# Tuning a nanobody against a DUF3126 domain-containing protein

The target is a DUF3126 domain-containing protein: MDATTVAKLEKHLKRTFGNPHIQVKPRPKQKDSAEVEVAGEFIGVVFQDEDEDGSFMFEMAILGEDLD

The starting nanobody, numbered sequentially rather than by an antibody scheme: QVQLQESGGGLVQAGGSLRLSCAASGRTLSILYMGWYRQAPGKEREFVATISLLGSTYYADSVKGRFTISRDNAKNTVYLQMNSLKPEDTAVYYCAAEVIVPSRSDGSPVIEDYWGQGTQVTVSS

Structure prediction before any mutation:
Amino acid sequence: MDATTVAKLEKHLKRTFGNPHIQVKPRPKQKDSAEVEVAGEFIGVVFQDEDEDGSFMFEMAILGEDLD
Amino acid sequence: QVQLQESGGGLVQAGGSLRLSCAASGRTLSILYMGWYRQAPGKEREFVATISLLGSTYYADSVKGRFTISRDNAKNTVYLQMNSLKPEDTAVYYCAAEVIVPSRSDGSPVIEDYWGQGTQVTVSS
Repeated sequence: MDATTVAKLEKHLKRTFGNPHIQVKPRPKQKDSAEVEVAGEFIGVVFQDEDEDGSFMFEMAILGEDLD
Repeated sequence: QVQLQESGGGLVQAGGSLRLSCAASGRTLSILYMGWYRQAPGKEREFVATISLLGSTYYADSVKGRFTISRDNAKNTVYLQMNSLKPEDTAVYYCAAEVIVPSRSDGSPVIEDYWGQGTQVTVSS
């Protein structure tokens, strides 16, 4: 995922969640996704939809161990 | 934390077809990618194909147009349809997955890679 797209996603997520500590980091191994962190902690992955121009899906795994 | 089981390998004549399957079990909630790699005798393991959670596909140049990867998310299973097989496609084929799992150290989410045992594909002339 190119640097311009990464920067736009990061700005959008910071605004949407109201959190300046959100970071979007490209994945060298997987070109159609990026990792999302909050304050250095991994929370999920944003996928680019190759079949629909300009759309993305954010996948966040919420583990049962984390809810207590 | 994830087990991968390949099936569908075997012996086939050049020009023939095989379909490989790989089923994931265990902590399969967030399988981000599934894919196939292969290793011929005396060679390094090489990438064949991958498919994302959203269904986006990517292929090695050597297999484009002949191999098709697909994914059934409800069954946590990936398939590799191999058509127009050549003797140079002979290899052990490995299923791979990238999965979000709890870290062994503190339980926080991490991405880990998992591999199957491999299935032999032999293409005879």

Every structure and binding verdict here comes from computation, with no experimental measurement behind it.

## CDR1 and the patch around target F47

The first step is L32V, in the binder's CDR1, where leucine rests against target V45 and F47. Does it raise, lower or preserve binding?

It lowers predicted binding sharply, and the variant has no reliable modelled position on the target. Valine is still hydrophobic but is a carbon shorter, so it probably cannot reach far enough into this patch. The starting design remains the running best.

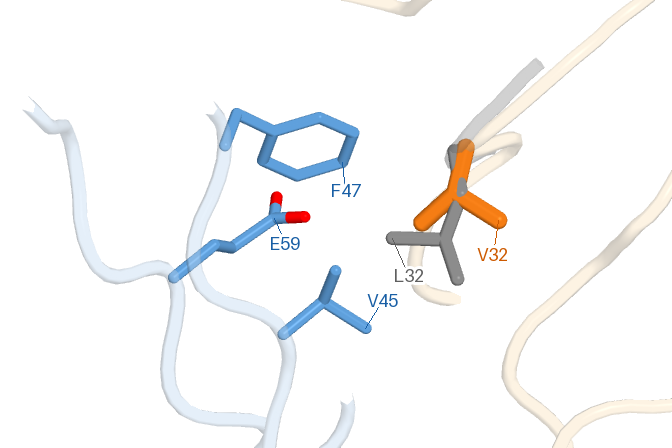
L32V beside target V45, F47 and E59, with the old side chain in gray, the new one in orange and target residues in blue. These views use one predicted model apiece and draw its polar contacts as dashes; only those that persist from model to model count as bonds in the text.

Binder Y33 lies against target Q30, D32, S33 and F47 and hydrogen-bonds to D32 and S33, while S56 in CDR2 only grazes target D32, Q48 and E50. How does Y33F/S56Y alter the interaction?

The predicted interaction is greatly diminished, and no convincing complex emerges. Phenylalanine lacks tyrosine's hydrogen-bonding hydroxyl, a plausible cause, but the added bulk at position 56 could also be responsible.

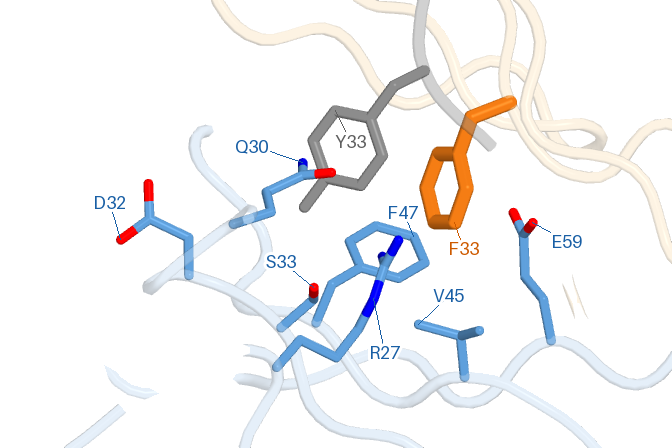
Y33F among target Q30, D32, S33 and F47.

Y33T changes that same tyrosine alone, putting a small hydroxyl-bearing residue in its place. Could you order it without worrying about losing binding?

No, binding is expected to drop steeply, and the binder can no longer be placed with confidence. A hydroxyl so near the backbone probably cannot reach target D32 and S33, and the ring that met F47 is gone.

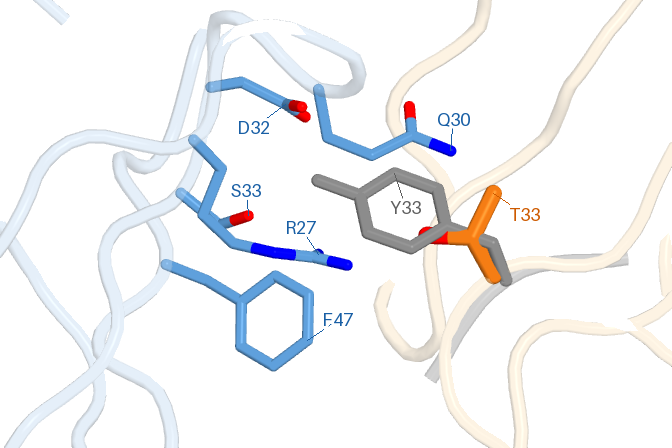
Y33T laid onto the earlier design's pose, near target Q30, D32, S33 and F47.

## CDR3 and the patch around target F42

In CDR3, binder S108 has no lasting contact with the target, while P109 sits against target F42 and L63. How does S108R/P109I compare with the running best in affinity?

It comes out ahead in the prediction and becomes the running best. R108 lies along target E41, and I109 keeps proline's partners while adding I43 and A61. Elsewhere, binder L29 settles against target A61 and binder S30 against E59, although binder R27 loses its salt bridge to target E65 and binder E98 lets go of Q30. Broader hydrophobic coverage and a positive charge beside a glutamate could each help, and this step cannot separate them.

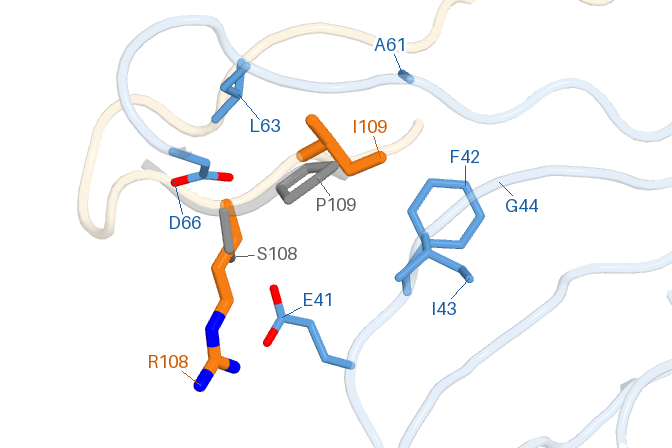
S108R/P109I with target E41, F42, I43, A61 and L63.

Next door, binder V110 only brushes target F42. Does V110I improve or worsen binding?

Neither: the prediction looks neutral. Isoleucine makes the same glancing contact, so its extra carbon apparently finds little to do. The running best keeps valine.

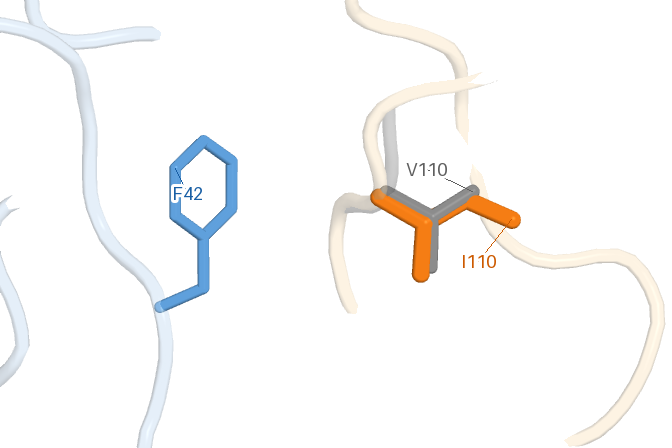
V110I next to target F42.

Binder E98 forms salt bridges with target R27 and K29, and binder I100 nestles against target F42 and A61. E98D/I100V shortens each by a carbon. True or false: this variant and the running best bind about equally?

False; the variant is predicted to bind far worse. D98 keeps target R27 and hydrogen-bonds to Q30 but loses K29, while V100 loses A61. Binder Y58 gains a hydrogen bond to target D32, but binder S30 and L53 stop packing against E59. Reach seems to matter even when the chemistry is preserved, though either mutation could be the costly one.

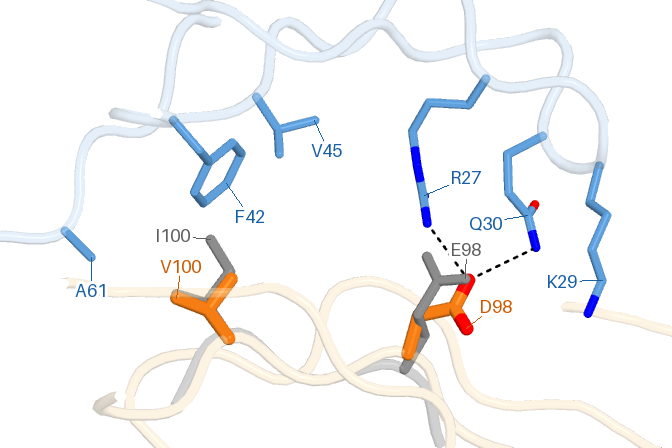
E98D/I100V with target R27, K29, Q30, F42 and A61.

## The polar contacts and their neighbors

In the running best, binder Y33 leans on target Q30, D32 and F47 and hydrogen-bonds to target D32 and S33. Consider Y33S. Does binding rise, fall or hold?

Predicted binding falls a long way. The serine just skims target Q30, and binder S30 and L53 lose their packing on target E59. A new salt bridge from binder R108 to target E41 does not compensate. Serine is probably too small to span the space that tyrosine fills.

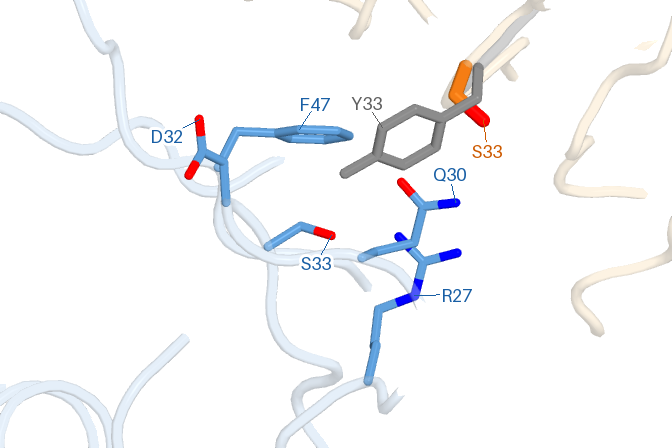
Y33S near target Q30, D32, S33 and F47.

Binder S56 lightly touches target D32 and Q48, and I111 in CDR3 fits against target E35 and F42. What does S56K/I111F do to the interaction?

It weakens the computed interaction severely, leaving no trustworthy arrangement of the two proteins. A rigid ring may not fit where isoleucine does, but with lysine arriving at the same time, the cause stays open.

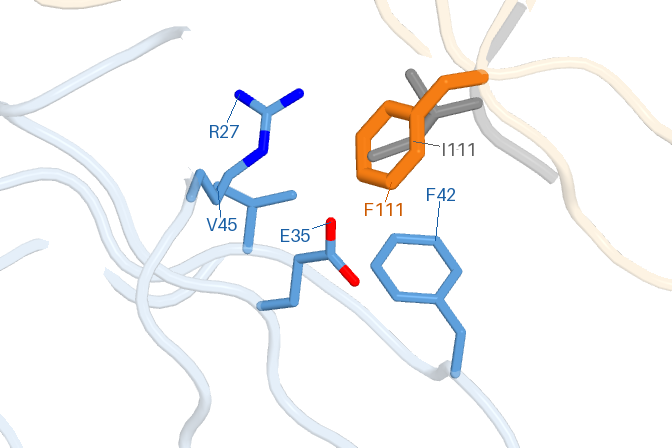
I111F with target R27, E35, F42 and V45.

In CDR1, binder S30 sits against target E59 and hydrogen-bonds to it. Is S30R safe to order without losing binding?

No, a large loss is predicted, even though the arginine forms a salt bridge with E59. The contacts do not explain this result. One possibility is that a short hydrogen-bonding side chain suits the spacing better than a long, flexible one.

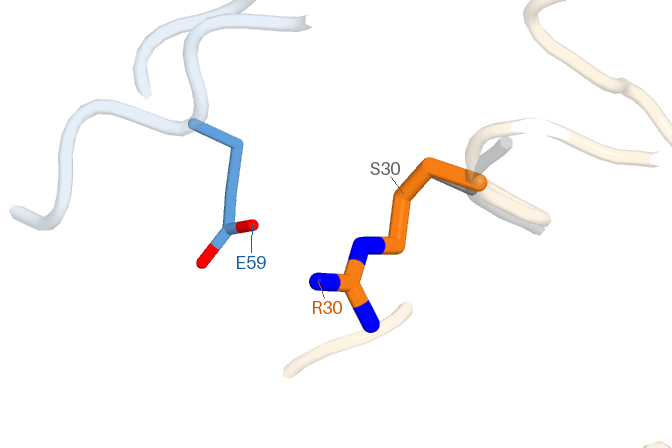
S30R beside target E59.

E98N puts a neutral amide in place of the binder glutamate that pairs with target R27 and K29. How does its affinity compare with that of the running best?

It falls far short in the prediction, with no dependable bound structure. Asparagine is shorter and cannot form salt bridges. Together with the earlier aspartate variant, this suggests that the site needs negative charge and perhaps glutamate's full length.

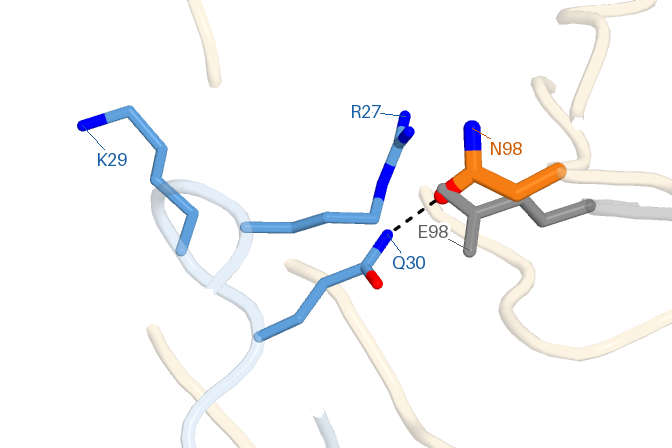
E98N with target R27, K29 and Q30.

Y33M offers a long, flexible side chain where the binder's tyrosine meets target Q30, D32, S33 and F47. Does it improve or worsen binding?

It worsens predicted binding greatly. Methionine keeps only the contact with Q30. Binder S30 and L53 also lose their packing on target E59, as does binder L54 on D49. Hydrophobic bulk alone appears insufficient, and the wider losses hint that tyrosine helps seat the neighboring loops.

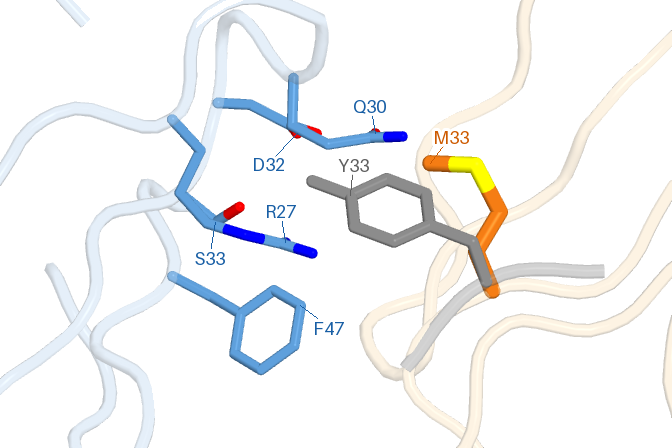
Y33M among target Q30, D32, S33 and F47.

L29I/Y33H puts a different polar ring at that tyrosine's position and also changes binder L29, which rests on target A61. The claim is that this variant binds about as well as the running best. True or false?

False; it is predicted to bind worse. H33 keeps the packing on target Q30 and F47 and the hydrogen bond to D32, but not the bond to S33. I29 only grazes target A61 and L63. Binder Y58 gains a hydrogen bond to target D32, while binder D113 loses its salt bridge to K29 and binder S30 and L53 ease off E59. Histidine may partly mimic tyrosine, which would explain the milder loss, though the second mutation clouds the comparison.

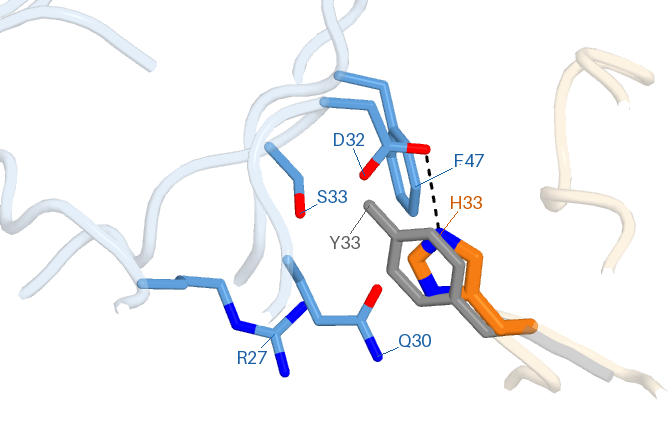
Y33H beside target Q30, D32, S33 and F47.

## CDR2 and the target's acidic side chains

The running best still carries only S108R/P109I, and its CDR2 residue Y58 lies against target D32. Consider Y58K. Does it raise, lower or preserve binding?

It raises predicted binding, and Y58K joins the running best. The lysine makes no persistent target contact, while binder E98 regains its packing and hydrogen bond with target Q30. The local contacts offer no clear explanation, although a positive charge may be welcome near acidic target D32 and E50 even without a fixed partner.

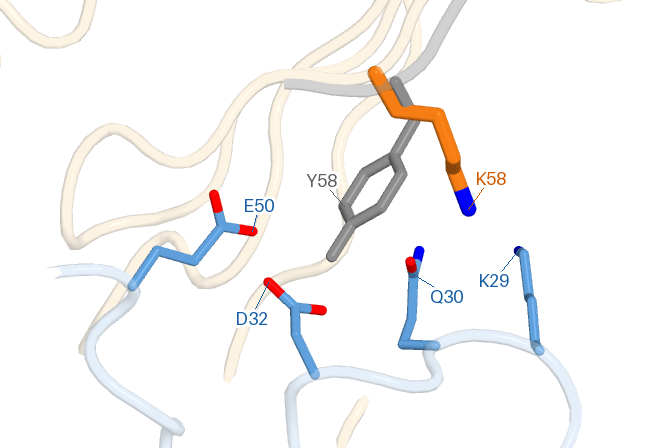
Y58K with target K29, Q30, D32 and E50.

Binder L29 now rests on target A61 and L63, and binder S56 hydrogen-bonds to target E50. How does L29W/S56Y change the interaction?

The modelled interaction is much diminished. W29 keeps A61 but loses L63, and Y56 trades the hydrogen bond for packing against target D32 and E50. Target E59 loses its hydrogen bond with binder S30 and its packing with S30 and L53. The larger rings may push the loops out of position, though neither is tested alone.

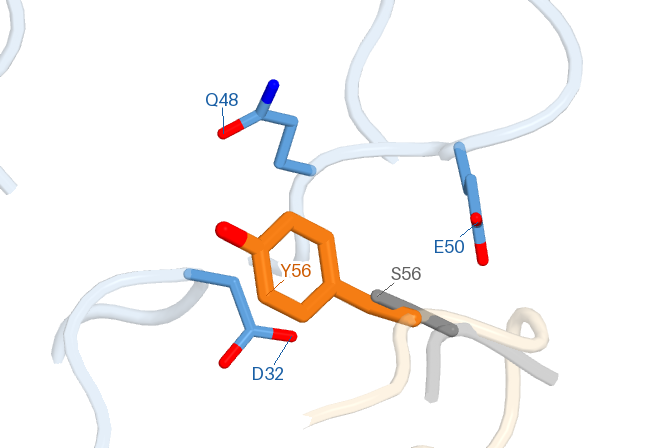
S56Y near target D32, Q48 and E50.

Over in CDR3, I111F now appears by itself, replacing the isoleucine that meets target E35 and F42. Could you order this one and expect to keep binding?

No, predicted binding plunges, and no credible complex forms. This mutation is therefore damaging without S56K. Both residues are hydrophobic, so the likely problem is phenylalanine's larger, flatter shape.

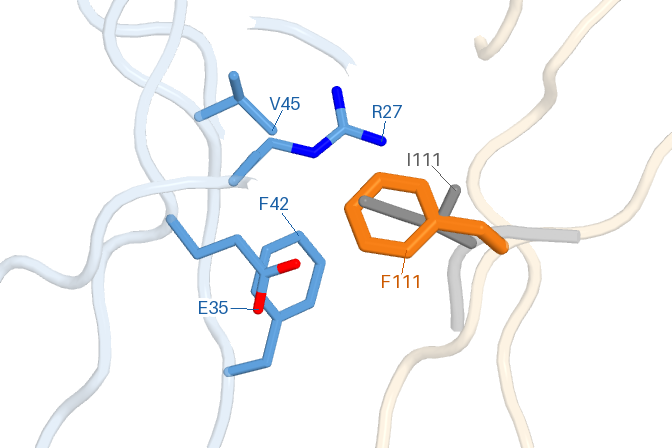
I111F beside target R27, E35, F42 and V45.

Back in CDR2, binder L54 tucks against target F47, D49 and M57. How does L54I measure up to the running best in affinity?

It is predicted to bind better and is carried forward alongside Y58K and S108R/P109I. Isoleucine touches the same target residues, so the contacts do not account for the gain. Branching closer to the backbone may give a snugger fit or a steadier loop.

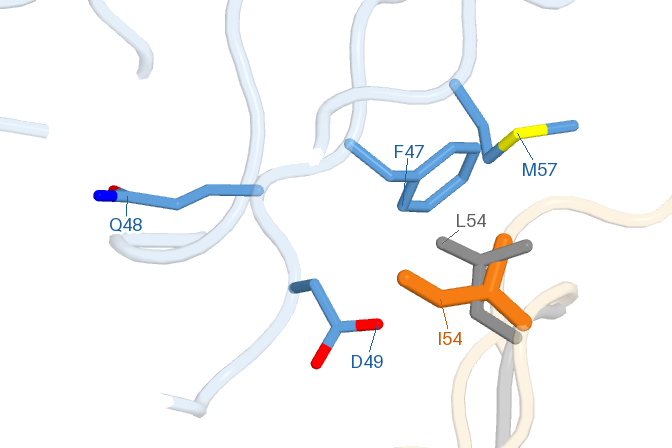
L54I with target F47, Q48, D49 and M57.

Nearby, binder S52 also sits against target F47. Does S52M help or hurt binding?

It hurts predicted binding badly. Methionine reaches target D32 as well as F47, and binder K58 gains salt bridges to D32 and E50. However, binder Y33 loses its hydrogen bond and packing with D32. The longer side chain seems to crowd out a contact worth more than those gained.

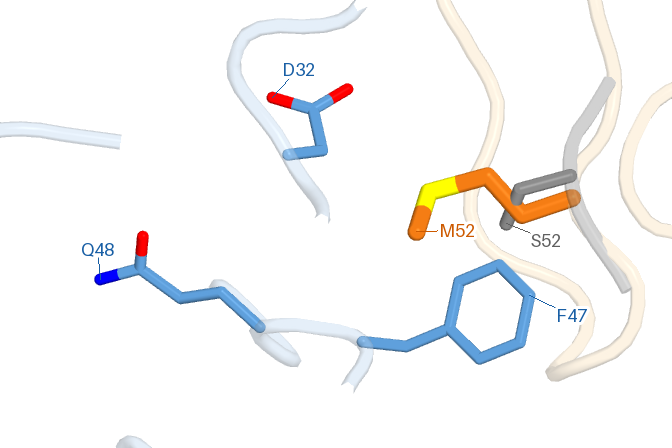
S52M near target D32, F47 and Q48.

## The CDR3 and CDR1 contact patches

Binder I109 covers target F42, I43, A61 and L63, while V110 merely skims F42. True or false: I109R/V110Y and the running best bind about equally?

False; the variant's predicted binding is weaker. R109 forms salt bridges with target E41 and D66, hydrogen-bonds to the backbone of A61, and retains the packing except on I43. Y110 remains at the fringe of F42. The new polar contacts may not repay the cost of bringing a charge onto a hydrophobic patch, although the tyrosine could contribute too.

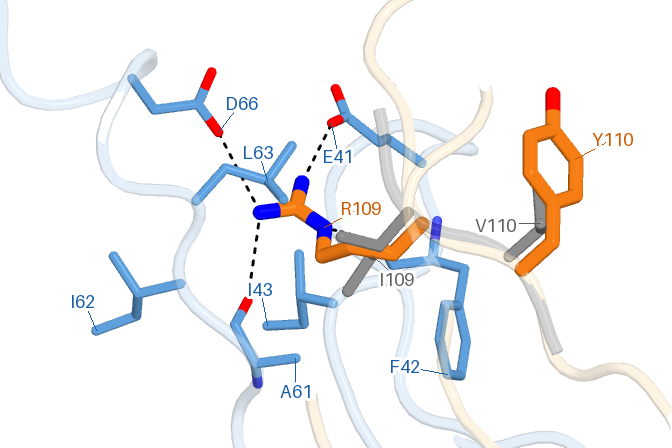
I109R/V110Y with target E41, F42, I43, A61, L63 and D66.

Y33R introduces a positive charge where the binder's tyrosine hydrogen-bonds to target D32 and S33 and lies against Q30, D32 and F47. Does binding go up, go down or stay put?

It goes far down in the prediction, and the binder's placement becomes uncertain. Arginine could in principle pair with D32, but it probably cannot reproduce the ring's fit, and target R27 and K29 may repel it. Tyrosine stays.

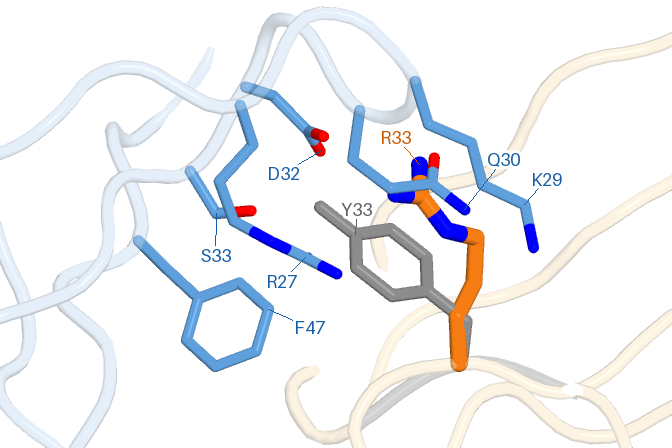
Y33R laid onto the earlier design's pose, with target R27, K29, Q30, D32, S33 and F47.

## The interface as a whole

The best design overall carries L54I/Y58K/S108R/P109I. Its interface is modelled with confidence, and its predicted binding is far better than that of the starting nanobody.

Its sequence is: QVQLQESGGGLVQAGGSLRLSCAASGRTLSILYMGWYRQAPGKEREFVATISLIGSTKYADSVKGRFTISRDNAKNTVYLQMNSLKPEDTAVYYCAAEVIVPSRSDGRIVIEDYWGQGTQVTVSS

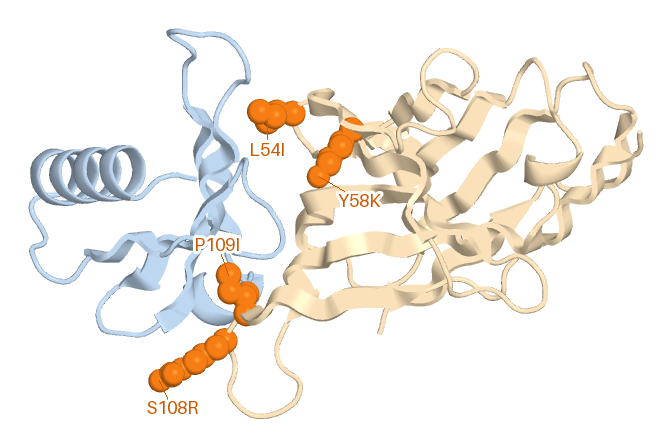
The whole final complex, with the target in pale blue, the binder in pale orange and the side chains that differ from the start as orange spheres.

The predictions favor a binder that covers two hydrophobic patches with well-fitted aliphatic side chains. Around target V45, F47 and M57, that means leucine at binder positions 32 and 53, isoleucine at 54 and a small serine at 52. Around target F42, I43, A61 and L63, it means isoleucine at 100, 109 and 111, supported by binder L29 and P102.

The preferred polar contacts are just as specific. Tyrosine at binder position 33 combines a ring against target F47 with hydrogen bonds to target D32 and S33, and every variant that replaces it fares worse in the predictions. Binder E98 supplies a long acidic side chain for target R27 and K29, with D113 also pairing with K29, while binder S30 offers target E59 a compact hydrogen-bond donor. Lysine is favored at 58, and arginine at 108 pairs with target E41 in the final model, though its contribution is never separated from that of I109. Position 110 accepts valine or isoleucine about equally.

The predictions argue against shortening binder L32 or the E98/I100 pair, replacing E98 with a neutral asparagine, and adding bulk at 30, 52 or 111. They also caution against chasing salt bridges, since S30R, S52M and I109R/V110Y all gain them and still lose predicted affinity. On this target, added charge appears useful only when the existing packing and hydrogen bonds at these key positions stay in place.